# Shaping a minibinder against a Methanospirillum UPF0305 protein

A tyrosine on one of the target's helices offered both a flat ring for nonpolar contact and a hydroxyl for hydrogen bonding. It belonged to a site of helices and loops on the UPF0305 protein DK846_10100 from Methanospirillum.

Target sequence, possibly a single domain: MTDRSLLSRIRQEIENLTPYIATCKEAVDTNSGKPPSVISQLSRYNYQTMLEILNQETDSDVSVEKGRENAMREALHSYLMQYAPGEKDLAGYITAISLYLTFYAKRPLHPPDLVTDDFRIEKRDDEYYCTGKNRYLHDEPSLCRFCVCKPYIPE

Starting binder, 88 residues: GFESVEDFLEFIEEKFEKYGIDYEEYSIFYYILDFFYIKAFKIFKKAKKSKKKSKNSSLKKKLEDMIDEFFDFLQKHRRRRERERERQ

In silico complex, binder last:
Amino acid sequence: MTDRSLLSRIRQEIENLTPYIATCKEAVDTNSGKPPSVISQLSRYNYQTMLEILNQETDSDVSVEKGRENAMREALHSYLMQYAPGEKDLAGYITAISLYLTFYAKRPLHPPDLVTDDFRIEKRDDEYYCTGKNRYLHDEPSLCRFCVCKPYIPE
Amino acid sequence: GFESVEDFLEFIEEKFEKYGIDYEEYSIFYYILDFFYIKAFKIFKKAKKSKKKSKNSSLKKKLEDMIDEFFDFLQKHRRRRERERERQ
């Protein structure tokens, strides 16, 4: 038997999330044209990522070490069970986005253009550097150990 | 409490002030903040279509309790991380 691609598996896992995704779209659209907040920027980034998952025309069939994928799924499950127990739609939505960003698109888990006092992501050439990685790489509840960002190093 | 999505954003800011936590410092928990935002949106969308205020007040109170539990965790997590830094 041939293993299914990451993108194919993600798409199958979100088949029943269409009503939830529509709600996320409405929430994002409601704040369109308003000054951005951190929360609204995150919501938009997540929804735009979901659109990429749904509309990706080419399946590159990226190679994913199964141990790393399973570790991330377990971390997300543990995290969501603590803070959003029983929210199956959220779990499916965030899991799909997180796996896609990390293993398929190779982009940060958080918006790269987010402007805050203490958190930033800088793109240098084709790589991302994140201050969150410095602080949270070894923090058990953090997803930073999976994120493609490298620890931030001042120039 | 909060009575709108816009009030929700202020409510979250007030929680960060109350707990003495800068939410930008804890950016790794943004997924949970996004979840709270979507859940608040669903509550107020439902309230526009329904006259059952007691149900909406109960859902809002449950969300507020979840948010308070989350901020209690952030504060405990911050204290644990600070103790670990002092030991190095």

That tyrosine, Y83, touched the binder's I32, F70 and F73. All structures and changes in binding here came from computation, not measurement. Every swap was made in the binder and compared with the parent, the best design up to that point.

## Design 1: F41L

F41, on binder helix 2, rested against target T23, E26, A27 and T30. With F41L, predicted engagement was severely impaired. No reliable pose emerged, suggesting that leucine could not replace a broad ring on this helical surface.

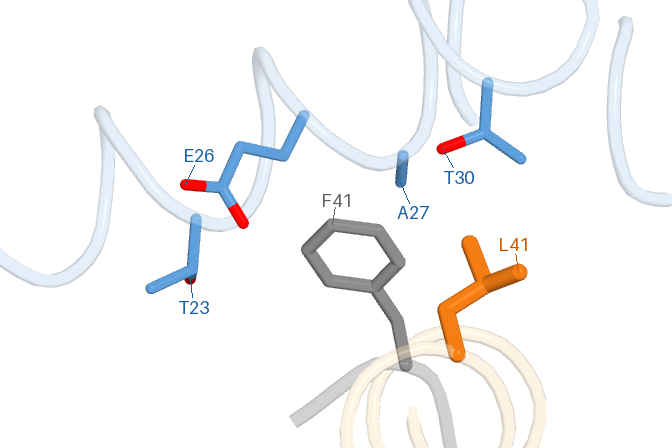
F41L near target T23, E26, A27 and T30, with the old side chain gray, the new one orange and target residues blue. Throughout, dashed lines are the polar contacts of just the one model drawn; the description keeps to bonds found in a majority of the models.

## Design 2: K42L

The neighboring K42 leaned on target T23. K42L and the parent were equivalent in predicted binding. Leucine kept that contact, so lysine's carbon chain probably mattered more than its charge. The parent stayed.

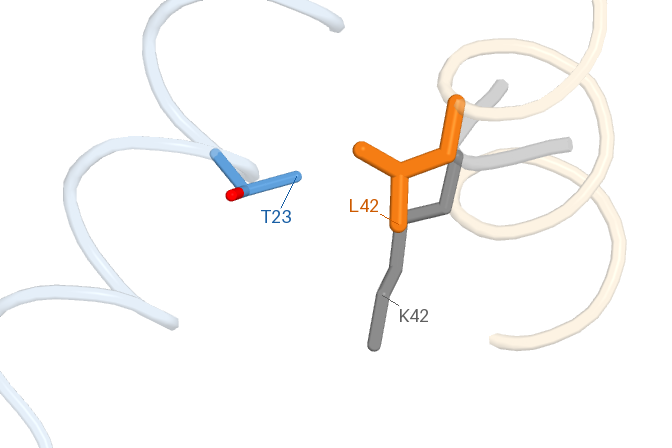
K42L beside target T23.

## Design 3: D34Y

D34, also on helix 2, hydrogen-bonded to target S43 and N46. After D34Y, the complex was expected to form less readily. Tyrosine touched target S43 and Y93 but made neither hydrogen bond, apparently a poor trade in this polar spot.

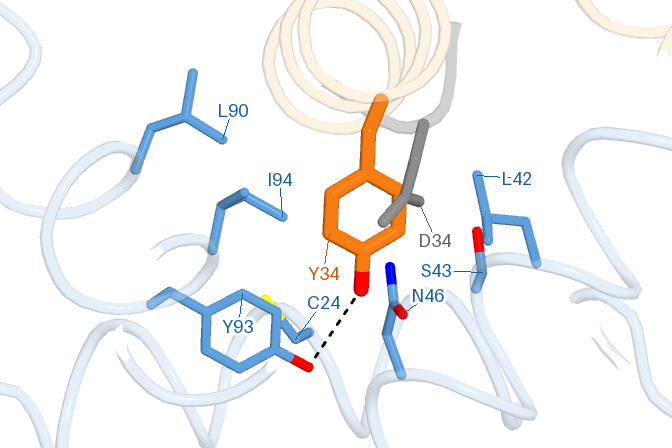
D34Y among target S43, N46 and Y93.

## Design 4: I32V and F41A

On helix 2, I32 lay against target Y79 and Y83, while F41 covered the patch from T23 to T30. Together, the swaps impaired predicted engagement. The pose was uncertain. Both removed nonpolar surface, and their effects could not be separated.

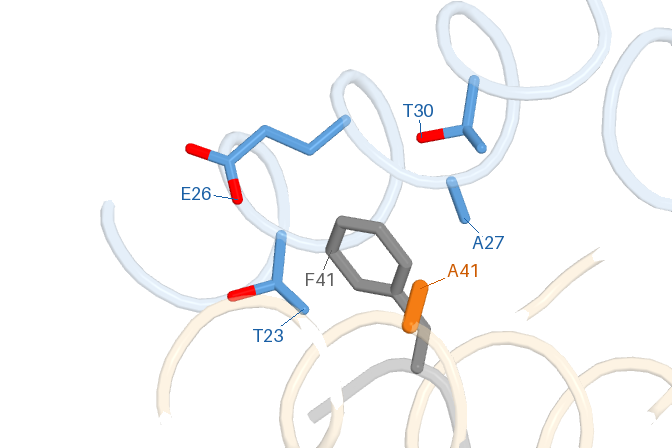
F41A near target T23, E26, A27 and T30.

## Design 5: E24L

E24, in a binder loop, touched target T116 and sat near the like-charged D117. Modelled binding for E24L matched the parent's. Leucine removed the like charge and reached target V38, T116 and F119, but binder F35 lost target A84. These changes may have offset each other, and the swap was not kept.

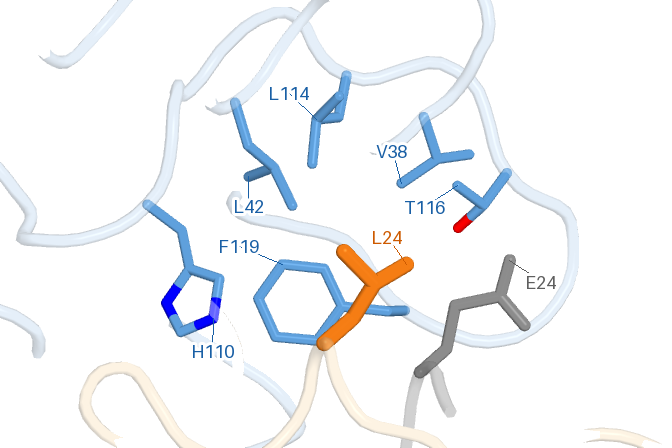
E24L near target V38, T116 and F119, with the old binder laid onto the new pose.

## Design 6: Y31N and K39E

On helix 2, Y31 contacted target Y79, I94 and L143 and hydrogen-bonded to S98, while K39 formed a salt bridge with target E87. With both swaps, the complex was predicted to form about as readily. Asparagine retained only target I94, and glutamate faced E87 with a like charge. The contacts did not explain this tolerance, and the parent stayed.

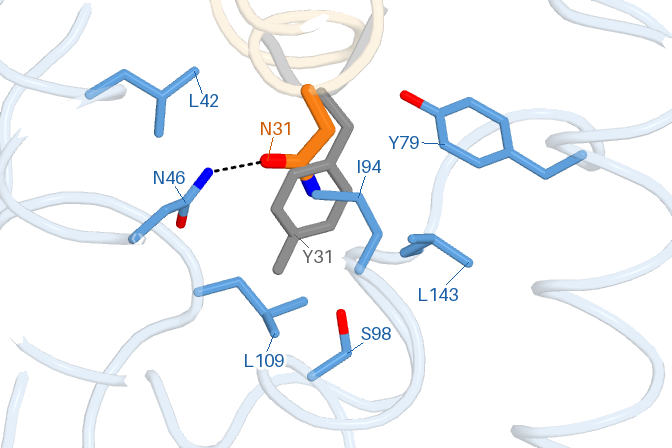
Y31N among target Y79, I94, S98 and L143.

## Design 7: E25N and F41G

Loop residue E25 hydrogen-bonded through its backbone to target Y136, and F41 lay on the T23 patch. The paired swaps were expected to impair engagement. No dependable pose was found. Losing the ring fitted the earlier results at position 41, though E25N could also have contributed.

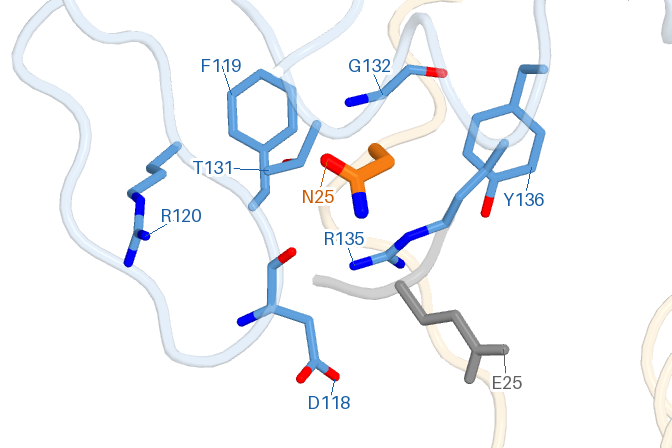
E25N near target R135 and Y136, with the variant laid onto the earlier design's pose.

## Design 8: Y37G

Y37, on helix 2, touched target A27, I39 and S43 and hydrogen-bonded to N31 and the backbone of A27. Against the parent, predicted binding for Y37G was far weaker. The binder could not be placed with confidence. Glycine removed the ring and hydroxyl, and may also have loosened the helix.

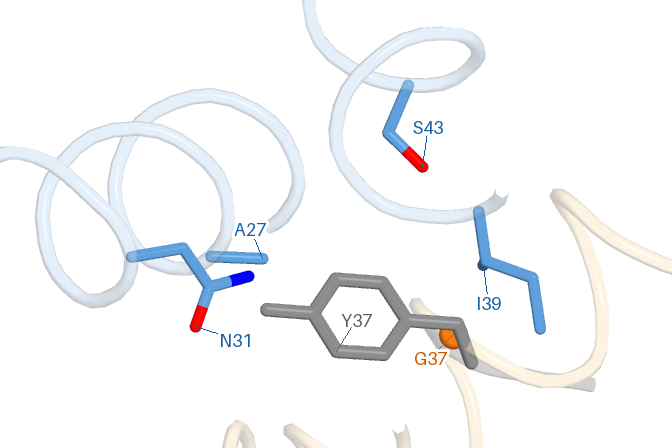
Y37G near target A27, N31, I39 and S43.

## Design 9: F35R

F35, on helix 2, nestled against target A84, E87 and L90. With F35R, the modelled complex formed less readily. Arginine still touched target E87 and L90 and added a salt bridge with E87, but lost A84. This partly nonpolar patch seemed to prefer a hydrophobic ring to a charged partner.

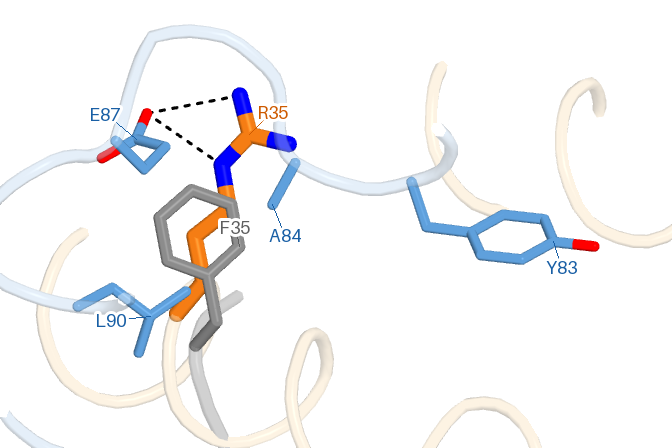
F35R beside target A84, E87 and L90.

## Design 10: L9A and F73R

L9, on helix 1, touched target I39, and F73, on helix 3, touched target Y83. The two swaps enhanced predicted engagement. Alanine only grazed target S37 and I39, while arginine kept Y83 and hydrogen-bonded to the backbone of Q82. Binder R81 also gained a salt bridge with target D139, although binder K39 lost its bridge with E87. The new polar contacts may have helped, but neither swap was tested alone. Both entered the new parent.

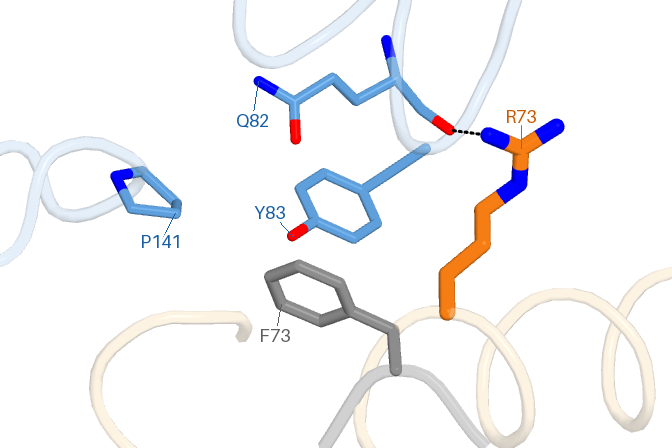
F73R beside target Q82 and Y83.

## Design 11: H77Y

H77, on helix 3, hydrogen-bonded to target D139 and rested on P141. H77Y was stronger than the parent in predicted binding. Tyrosine kept both interactions, so the contacts alone did not explain the gain. Its larger ring may have fitted the proline better. The swap was carried forward.

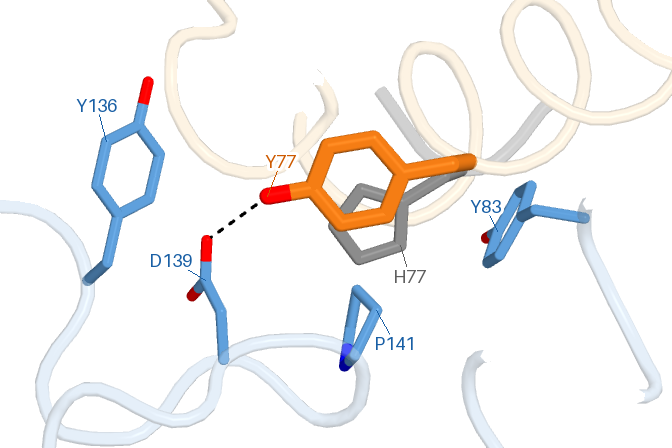
H77Y beside target D139 and P141.

## Design 12: F41Y

In the current parent, F41 touched target E26 and A27. With F41Y, the complex was expected to form more readily. Tyrosine contacted target T23, E26 and S32 and hydrogen-bonded to E26. Unlike leucine, alanine or glycine, it preserved the aromatic ring, and its hydroxyl probably suited the polar surroundings. This became the parent.

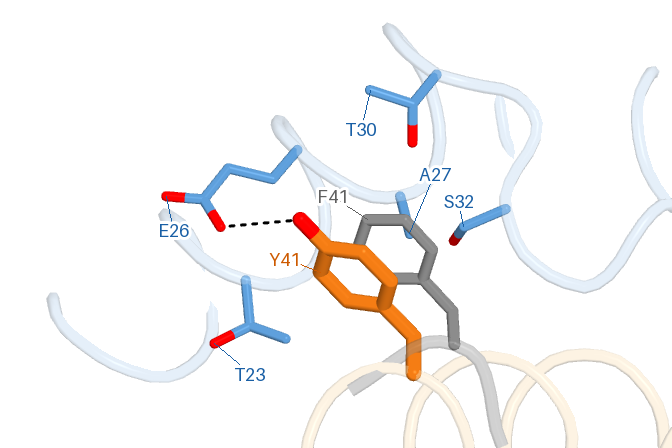
F41Y among target T23, E26, A27 and S32.

## Design 13: S27H and F35H

Loop residue S27 hydrogen-bonded to target T116 and D118 and touched F119. F35 now lay against target Y20, E87 and L90. Together, the histidines impaired modelled engagement. H27 traded its hydrogen-bond partners for target H110 and added contacts with Y136 and C144. H35 kept its neighbors and hydrogen-bonded to target Y20 and E87. The new bonds may not have repaid a crowded loop or a more polar ring, but neither swap was isolated.

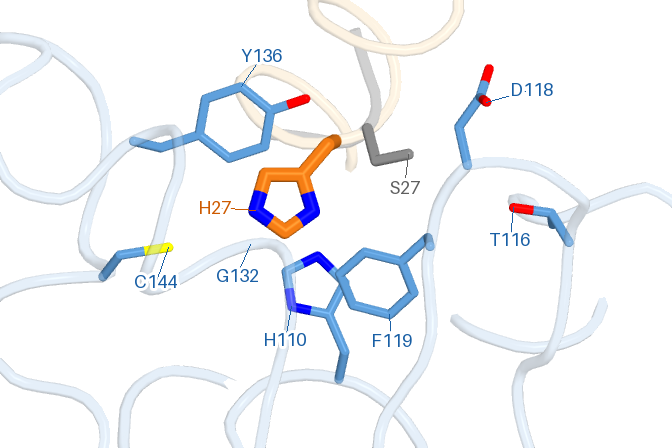
S27H among target H110, T116, D118, F119, Y136 and C144.

## Design 14: V5L

V5, on helix 1, sat against target G33. Compared with the parent, V5L was predicted to bind far more weakly. Leucine touched target T30 instead, the pose shifted, and binder E24 lost its backbone hydrogen bond with target D117. The longer side chain probably did not fit so close to the target's loop.

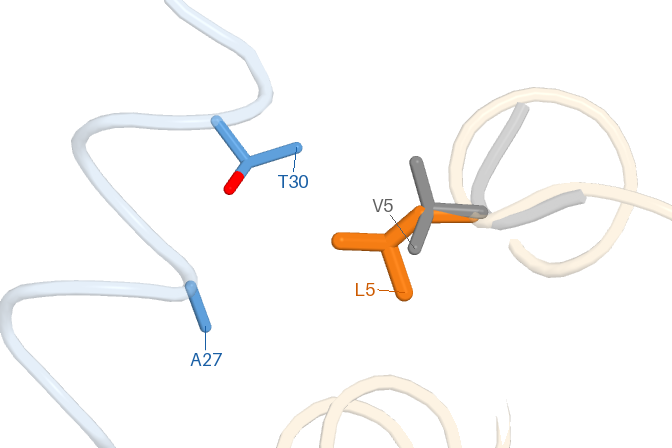
V5L near target A27 and T30, with the old binder laid onto the new pose.

## Design 15: F35H and Y77G

F35 contacted target Y20, E87 and L90, while Y77 lay against target D139 and P141 and hydrogen-bonded to D139. With both swaps, the complex was predicted to form far less readily. H35 again hydrogen-bonded to target Y20 and E87, but glycine lost both of tyrosine's partners and merely brushed target Y83. The pose shifted. Removing that ring plausibly hurt, though F35H may have shared the cost.

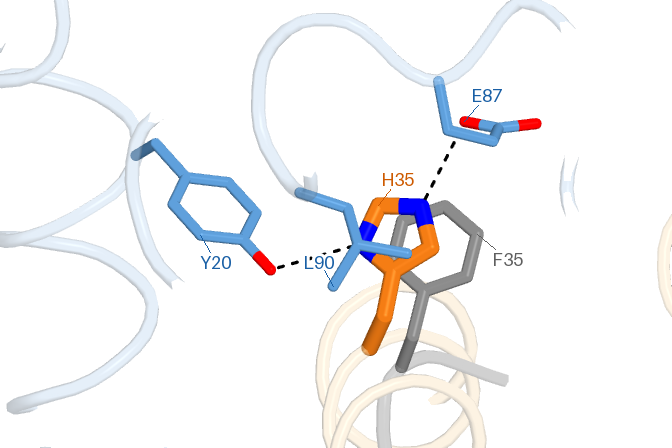
F35H beside target Y20, E87 and L90.

## Design 16: D34E

In this parent, D34 touched target I39 and S43 and hydrogen-bonded to S43. D34E left predicted engagement roughly preserved. Glutamate still touched target S43 but hydrogen-bonded to N46. Unlike tyrosine, it kept a carboxylate and a polar link, which may explain the tolerance. The parent stayed.

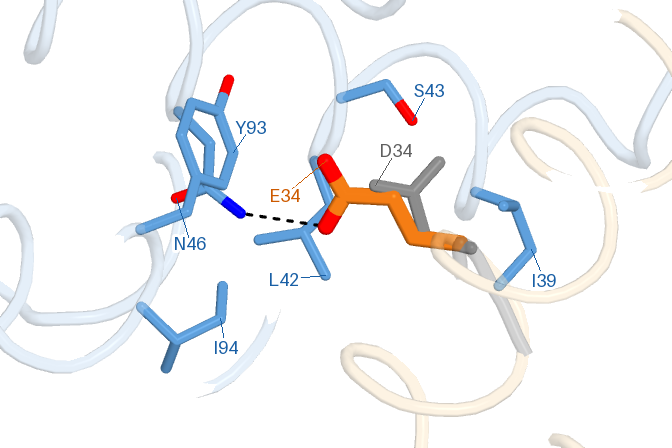
D34E among target I39, S43 and N46.

## What the target wants

Design 12 was the best overall, carrying L9A, F41Y, F73R and H77Y. Its predicted binding was far better than the starting design's, and its interface was modelled with confidence.

Final binder: GFESVEDFAEFIEEKFEKYGIDYEEYSIFYYILDFFYIKAYKIFKKAKKSKKKSKNSSLKKKLEDMIDEFFDRLQKYRRRRERERERQ

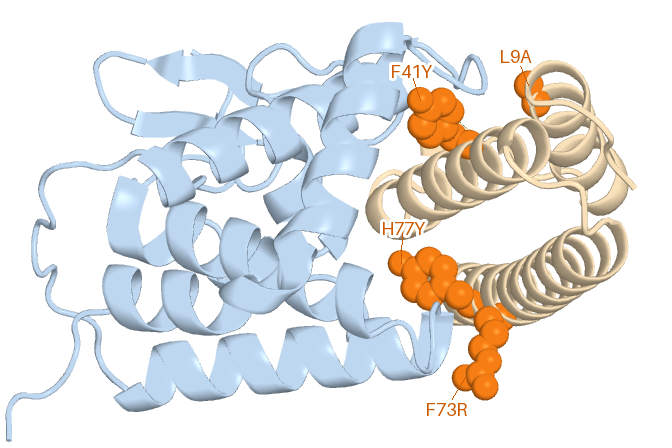
The whole final complex, with the target pale blue, the binder pale orange and side chains that differ from the start as orange spheres.

The predictions favored aromatic side chains along binder helix 2: phenylalanine at 35 against target Y20, E87 and L90, tyrosine at 37, finally beside target G33, P35 and P36, and tyrosine at 41 bonding to target E26. At binder position 34, either acidic residue suited the area around target S43 and N46.

On helix 3, they favored tyrosine at 77 against target D139 and P141. Arginine at 73, by target Q82 and Y83, was supported only together with alanine at 9. Binder positions 24 and 42 tolerated leucine, and 31 and 39 tolerated a joint change.

The predictions argued against removing the rings at binder positions 37 and 41, and probably 77, as well as against tyrosine at 34, arginine at 35 and leucine in place of valine at 5. New polar bonds tended to accompany predicted gains when the existing ring contacts survived, but did not reliably make up for replacing a well-seated side chain.